# Designing a minibinder against a plant C2 domain-containing protein

The target, a C2 domain-containing protein from flowering plants (Mesangiospermae): MGEPVGMLKVIVVQGKRLVIRDFKSSDPYVIVKLGNQTAKTKVINSCLNPVWNEELSFSLMDPVGVLYLEVFDKDRFKADDKMGHAHLSLQPIVSAARLRQILGVSSGETTLRKVIPDPDNCLVRESCVSCINGEVVQDVWLRLCGVESGEIQLQIKLMDPPAAP

The starting binder, 71 residues long: MKIIKYKGAVLIIGDNGDVIIQSDATDKEAVEFLKKNIKKMSNKEKAQQVIDLLEEEPDEKLTFSVEIKPQ

Co-folded model of the target and the binder:
């Protein structure tokens, strides 16, 4: 609908204390959605503290949306069980990128925004959006909702759009 | 380059990319600070762009913070 404002790299780093959906464990994977775009991680077998370190890419459009995550337990022959969900507003990282542009920050490490845990967001702890050598990066820990436990760590990177012909 | 400290904000104003705001202030407080001091700033255009950005995208749950580490 809107014009591209950049490319969003979402690194699904790891999960912690995920819920059990298969006897003693689970085979977790993460689906990440932005607007009509969907991407997913690989499955990590029999692990409640999976490490994916998997990079997913999305086109970032205006108006800026919300990133949705769903965690599933993989089952080969029936519907996968839900292991919780979370969301992340992309306004902070886009705002930080605009601040970087205005301020002309291009080297070193500069913290541009801080997002604080709140009942209306899924943040486990304070999340900073920083410019590190010209790259706008945000590290987040998200609490999974709809379940009794579970956190997902993401690293979000916002890349400039390619120049148009 | 000027260093202005007000209500926990540290604003450093320079010519090229030296506008540095280190603050625990909300976006609203940062806008009020910038508007009050814009006449004293060497880079008024960048200061106004920051004001416009913060007013365009209000977020009551963000703490405005810009920290640039020394070279």
């Amino acid at each position: 609908m809107g014009e591209p404002v950049g490319m969003l790299k979402v690194i699904v780093v790891q999960g912690k204390r995920l819920v059990i959906r298969d006897f003693k464990s689970s085979d977790p994977y993460v689906i990440v959605k932005l607007g009509n775009q969907t991407a997913k991680t690989k499955v990590i077998n029999s692990c409640l503290n999976p490490v994916w370190n998997e990079e997913l890419s999305f086109s970032l459009m205006d108006p800026v949306g919300v990133l949705y995550l769903e965690v599933f337990d993989k089952d080969r022959f029936k519907a996968d069980d839900k292991m919780g969900h979370a969301h992340l507003s992309l306004q902070p990282i886009v705002s930080a990128a605009r601040l970087r542009q205005i301020l002309g920050v291009s080297s070193g490490e500069t913290t541009l925004r801080k997002v604080i845990p709140d009942p209306d967001n899924c943040l486990v702890r304070e999340s900073c959006v920083s410019c590190i050598n010209g790259e706008v990066v945000q590290d987040v820990w998200l609490r999974l909702c709809g379940v009794e436990s579970g956190e997902i760590q993401l690293q979000i990177k916002l890349m400039d759009p390619p120049a148009a012909p | 380059m000027k260093i202005i400290k007000y209500k926990g904000a540290v604003l450093i104003i320079g010519d090229n990319g030296d506008v540095i705001i280190q603050s625990d202030a909300t976006d609203k407080e940062a806008v009020e600070f910038l508007k009050k001091n814009i006449k004293k700033m060497s880079n008024k255009e960048k200061a106004q762009q920051v004001i416009d950005l913060l007013e365009e995208e209000p977020d009551e749950k963000l703490t405005f913070s810009v920290e640039i580490k020394p070279q």

The site on the target comprised a helix bearing hydrophobic Leu99, Ile102 and Leu103, a strand from Thr111 to Val115 that included basic Arg113 and Lys114, and an acidic loop around Asp118. The binder laid its second helix against the target helix and paired its fourth strand with the target strand.

All structures and outcomes here were computed, and none was measured. Each mutant was made from, and compared with, the best design so far, called the parent sequence.

1. The Asp18Asn/Glu57Gln/Pro58Lys mutant showed essentially unchanged predicted binding and was not kept. Binder position 57 exchanged a salt bridge with target Arg98 for contact with Ser95. Binder Asn18 only grazed the target and Lys58 made no lasting contact, while Lys46 gained a hydrogen bond to the target backbone. The salt bridge therefore seemed replaceable.

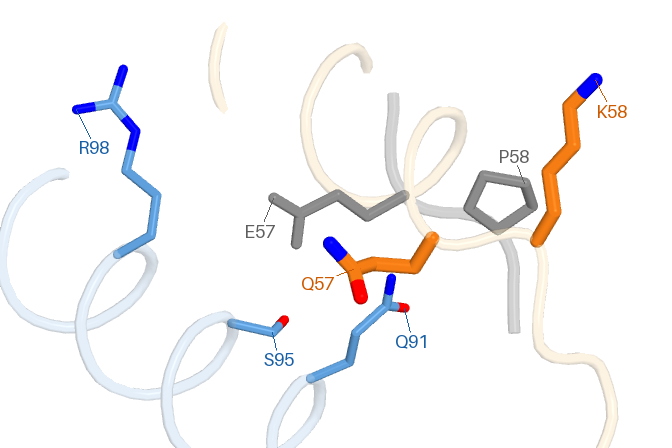
Glu57Gln/Pro58Lys with target Gln91, Ser95 and Arg98, showing old side chains in gray, new ones in orange and target residues in blue. These views use one predicted model apiece and draw its polar contacts as dashes; the text counts only contacts that most of the models share.

2. The Thr63Gly/Val66Ile/Glu67Lys mutant was expected to bind about as well as the parent sequence, which stayed in place. Binder Gly63 kept the backbone hydrogen bond to target Lys114, a bond that needs no side chain, and Ile66 rested on target Leu103 as valine had. Position 67 lost its backbone bond to target Thr111 at no evident net cost.

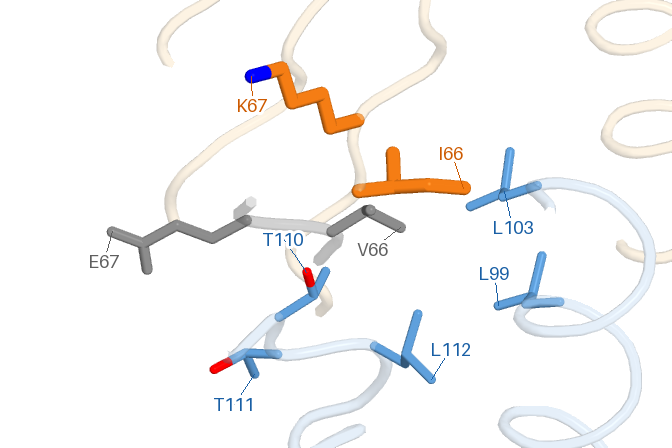
Val66Ile/Glu67Lys beside target Leu99, Leu103 and Thr111.

3. The model suggested that Leu53Asp/Leu54Tyr/Leu62Trp severely hindered recognition of the target, and it was discarded. Binder Leu53 had lain against target Arg98, Leu99 and Ile102, and binder Leu62 against target Pro92 and Val115. The mutant could not be placed reliably, so its contacts were unknown. A charge on the hydrophobic patch or crowding by the aromatic rings could have been responsible.

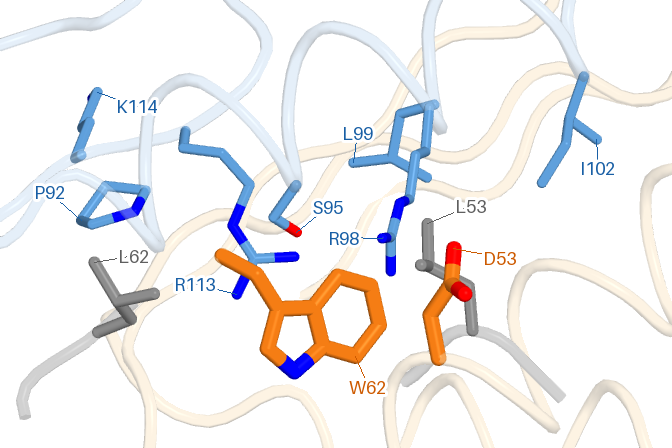
Leu53Asp/Leu62Trp overlaid on the parent's pose, with target Pro92, Arg98, Leu99 and Ile102.

4. Predicted affinity for the Leu53His mutant went up, and it became the parent sequence. Histidine preserved leucine's contacts with target Arg98, Leu99 and Ile102, and added packing and a hydrogen bond with Ser95. As the only change, it earned the credit. Its ring probably suited a spot where hydrophobic surface bordered a hydroxyl group.

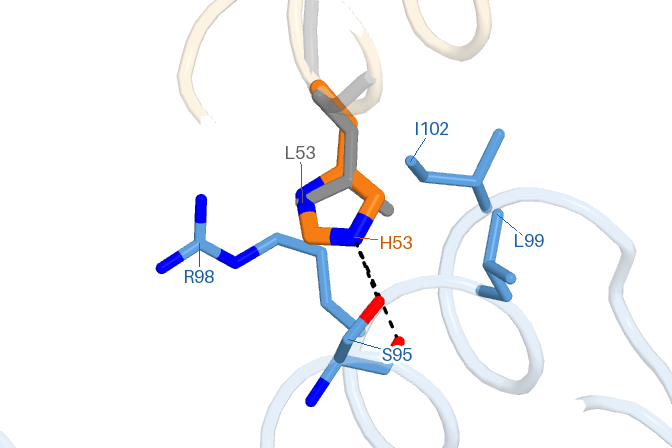
Leu53His among target Ser95, Arg98, Leu99 and Ile102.

5. In the calculations, Glu57Ser/Leu62Val/Thr63Gly appeared to boost binding, and all three changes were carried forward. Binder Val62 gave up contact with target Val115, but its backbone and that of Gly63 gained hydrogen bonds to target Arg113. Binder Phe64 moved from target Leu99 to Arg113, and Ser57 stood clear. Smaller side chains may have let the strand settle around the arginine, outweighing the loss of a salt bridge between binder Asp24 and target Lys114.

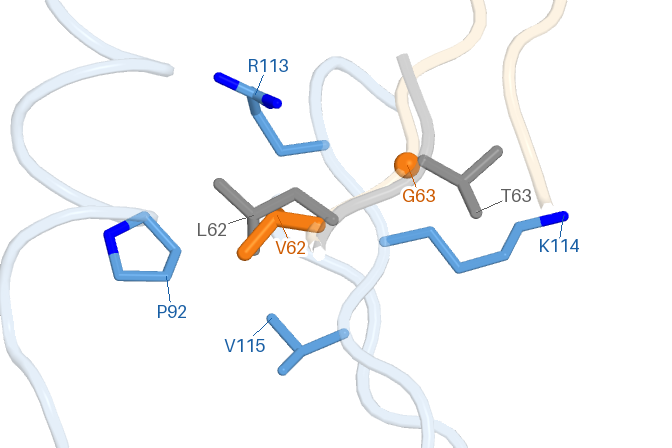
Leu62Val/Thr63Gly with target Pro92, Arg113, Lys114 and Val115.

6. The Glu32Lys/Lys61Asn/Ser65Asp mutant showed greatly reduced predicted binding and was dropped. Binder Asn61 gained a backbone hydrogen bond with target Ile116, and Asp65 a salt bridge with target Lys114, but Val62 lost its backbone bond to target Arg113. Binder position 32 reversed its charge without engaging the target. These contacts did not readily explain so large a fall.

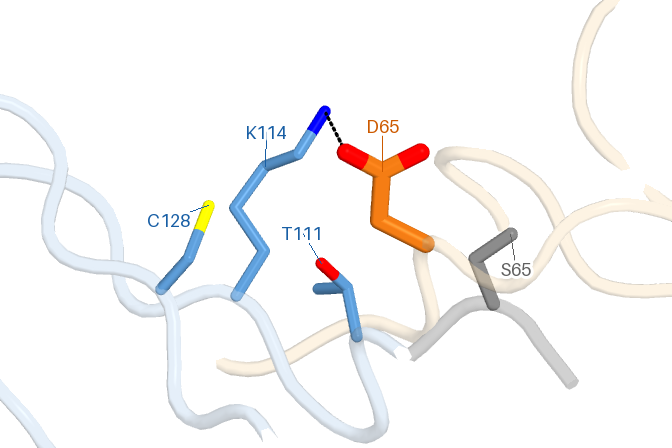
Ser65Asp near target Thr111, Lys114 and Cys128.

7. The Leu54Ala/Glu60Asp/Val62Phe mutant was expected to bind far less avidly than the parent sequence and was set aside. Binder Phe62 reached more target surface, adding Gln91 and Val115, yet lost the backbone bond to target Arg113. Neither Ala54 nor Asp60 held a contact with the target. The ring may have disturbed the strand pairing, although shortening Leu54 could also have loosened the binder's own fold.

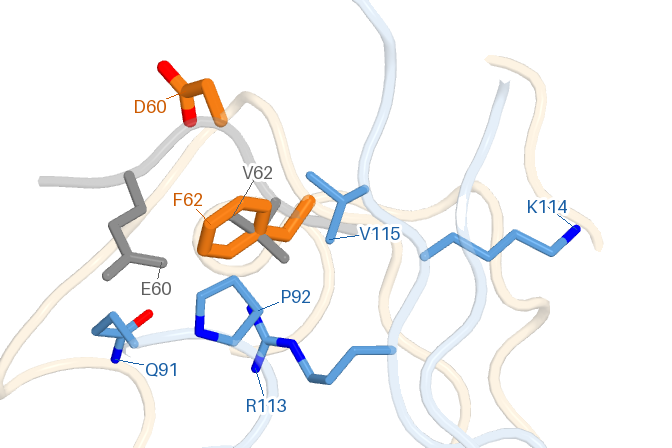
Glu60Asp/Val62Phe with target Gln91, Pro92, Arg113 and Val115.

8. The model suggested that Gln49Lys/Asp59Leu/Phe64Leu enhanced recognition, making this the new parent sequence. Binder Leu59 leaned on target Gln91, where aspartate had found no stable partner. Binder Lys49 and Leu64 kept their predecessors' contacts with target Ile102 and Arg113, respectively, and Asp24 recovered its salt bridge to target Lys114. The added nonpolar contact at 59 plausibly helped, but was not tested alone.

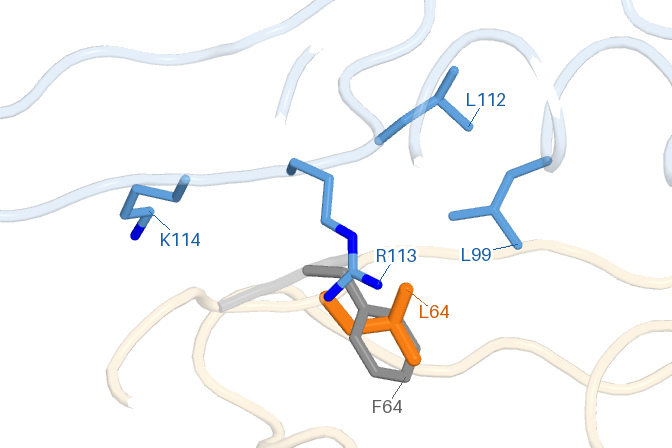
Phe64Leu beside target Leu99, Leu112, Arg113 and Lys114.

9. Predicted affinity for the Thr26Ser/Ser65Asp mutant rose, and both changes were kept. Binder Asp65 retained the backbone bond with target Leu112 while its packing moved from that residue to Thr111. Binder position 26 stayed off the interface. A negative charge may have suited the basic target strand, though no salt bridge formed, and the same change had been part of the unfavorable mutant 6.

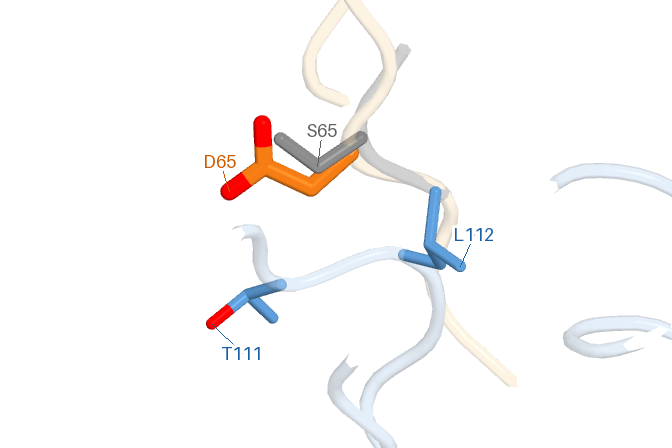
Ser65Asp with target Thr111 and Leu112.

10. In the calculations, Lys61Asn appeared to be neutral, so the parent sequence stood. Lysine's salt bridges with target Asp118 and Asp120 gave way to a hydrogen bond with Asp118 and a backbone bond with Ile116. Binder Leu59 and Val62 also gained packing contacts. The two ways of holding the acidic loop seemed roughly equivalent.

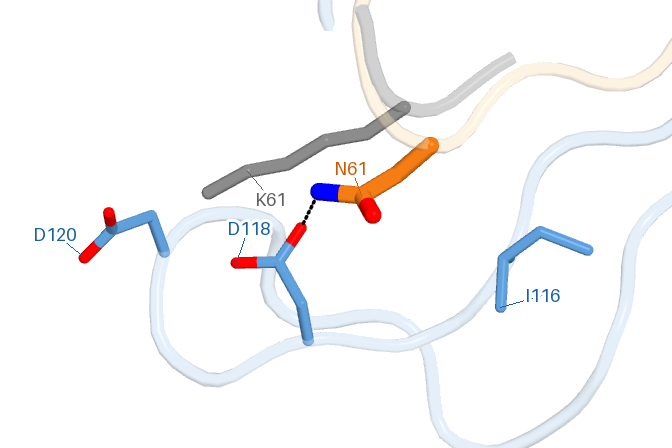
Lys61Asn near target Ile116, Asp118 and Asp120.

11. The Lys61Asn/Val66Ile mutant showed reduced predicted binding and was not adopted. Binder Asn61 now only brushed the target, Ile66 kept target Leu103 but lost Leu99, and binder His53 parted from target Ile102. Comparison with mutant 10 pointed to the isoleucine, whose extra bulk may have shifted the fit. Its tolerance in mutant 2 suggested that the cost depended on the surrounding sequence.

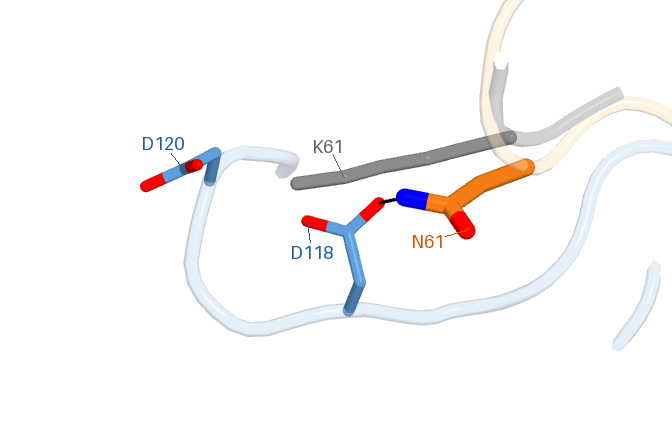
Lys61Asn with target Asp118 and Asp120.

12. The Asp27Val mutant was expected to bind much less avidly than the parent sequence and was rejected. Binder Asp27 had formed a salt bridge with target Arg113, which valine scarcely reached. This single change showed the position's importance, most likely because the carboxylate balanced and positioned an arginine that the binder's fourth strand also gripped.

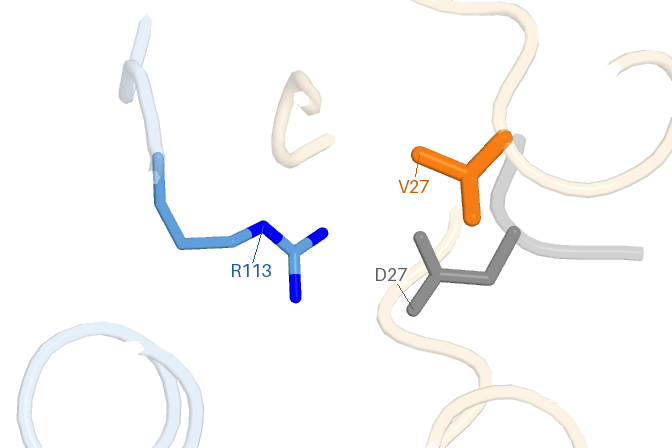
Asp27Val facing target Arg113.

13. The model suggested that Asp24Arg/Met41Phe/Lys61Asn enhanced recognition, and it became the parent sequence. Binder position 24 traded its salt bridge with target Lys114 for one with Glu126, although the arginine remained near the lysine's like charge. Binder Asn61 bonded as in mutant 10, and Phe41 had no persistent target contact. Since Lys61Asn alone had been neutral, the gain probably involved the new salt bridge or an effect of Phe41 within the binder.

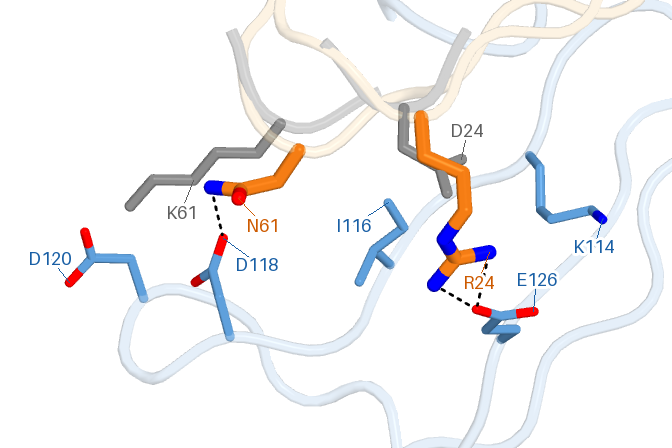
Asp24Arg/Lys61Asn with target Lys114, Ile116, Asp118 and Glu126.

14. Predicted affinity for the Gln22Lys/Lys49Glu/Val66Ile mutant stayed about the same, and it was not kept. Binder position 49 lay against target Ile102 with either charge, suggesting that its carbon chain supplied the contact. Binder Ile66 touched target Leu112 as well as Leu103, while binder Lys22 found no partner on the target.

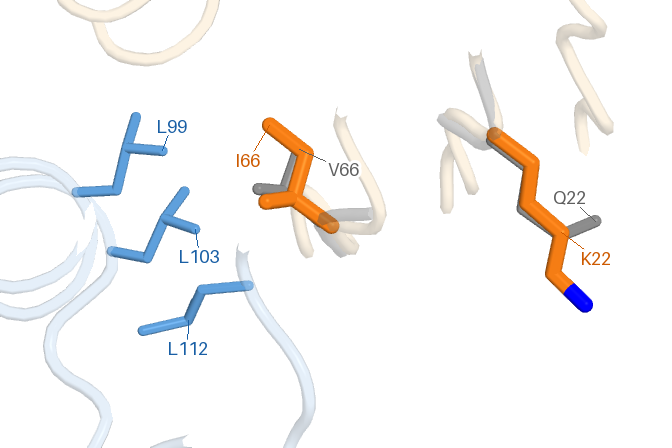
Gln22Lys/Val66Ile with target Leu99, Leu103 and Leu112.

15. In the calculations, Leu59Asp/Asn61Lys/Glu67Lys appeared to compromise binding severely, and it was discarded. Binder position 59 lost its packing against target Gln91 and Pro92, and position 61 its hydrogen bonds to target Ile116 and Asp118. The binder shifted, and a backbone bond from Lys67 to target Thr111 did not compensate. Earlier parents had carried Asp59 and Lys61, so the design may have come to depend on their replacements.

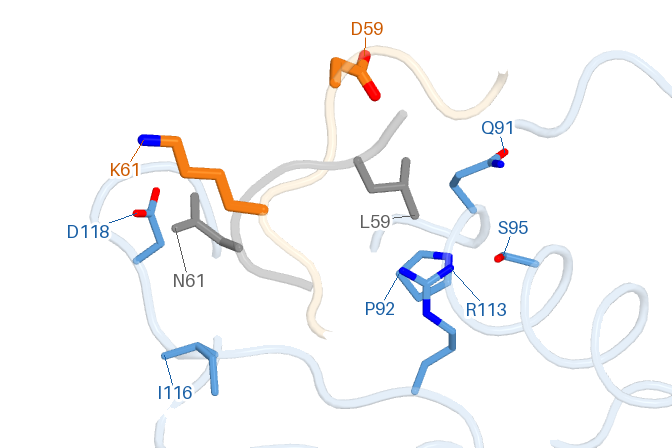
Leu59Asp/Asn61Lys near target Gln91, Pro92, Ile116 and Asp118.

16. The Leu59Lys/Asn61Ile/Asp65Glu mutant showed sharply reduced predicted binding and was dropped. Binder positions 59 and 61 disengaged, Glu65 lost the backbone bond to target Leu112, and Val62 lost its bond to target Arg113 as the binder moved. Together with mutant 15, this suggested that the loop helped seat the adjoining strand, though no single change could be blamed.

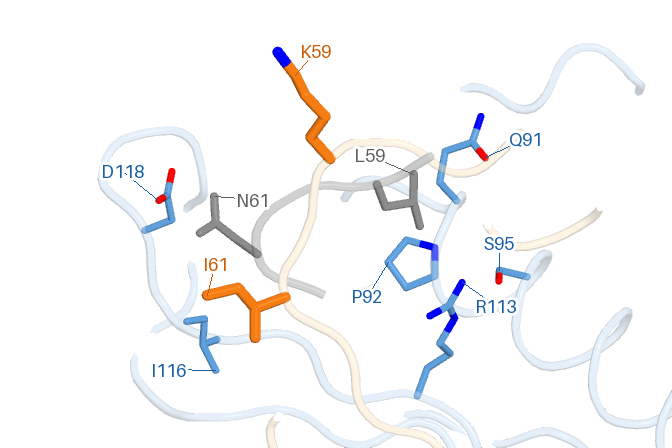
Leu59Lys/Asn61Ile near target Gln91, Pro92, Ile116 and Asp118.

The best design overall was mutant 13, which had a confidently modelled interface and was predicted to bind far better than the starting binder. It carried Asp24Arg/Thr26Ser/Met41Phe/Gln49Lys/Leu53His/Glu57Ser/Asp59Leu/Lys61Asn/Leu62Val/Thr63Gly/Phe64Leu/Ser65Asp.

Its sequence: MKIIKYKGAVLIIGDNGDVIIQSRASDKEAVEFLKKNIKKFSNKEKAQKVIDHLEESPLENVGLDVEIKPQ

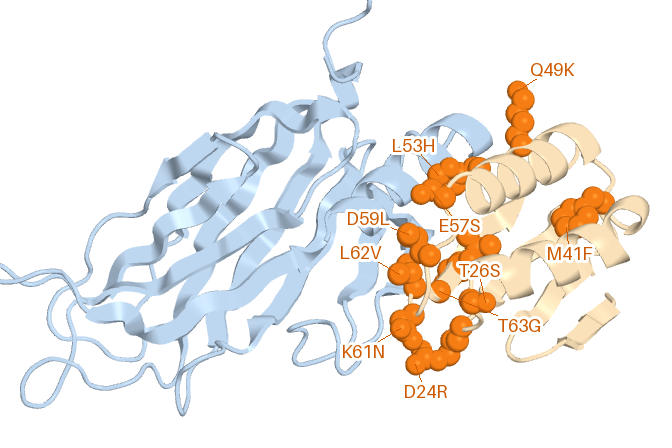
The final complex, with the target in pale blue, the binder in pale orange and side chains that differ from the start as orange spheres.

The predictions favored a binder that held target Arg113 with both a salt bridge from Asp27 and backbone hydrogen bonds from the fourth strand. In combination, compact Val62 and Gly63 suited that strand, followed by Leu64 and Asp65. Against the target helix, they favored histidine at binder position 53, able to pack and to bond with target Ser95, while binder Val50 and Val66 covered target Leu99 and Leu103. Position 49 accepted either charge. In the binder's loops, the preferred combination placed hydrophobic Leu59 on target Gln91 and Pro92, polar Asn61 by target Ile116 and Asp118, and Arg24 by target Glu126.

The clearest thing to avoid was losing the acid at binder position 27. On the less direct evidence of combined changes, the predictions also disfavored aromatic bulk at 62, aspartate at 53, and replacing Leu59 with a charged residue while giving up Asn61.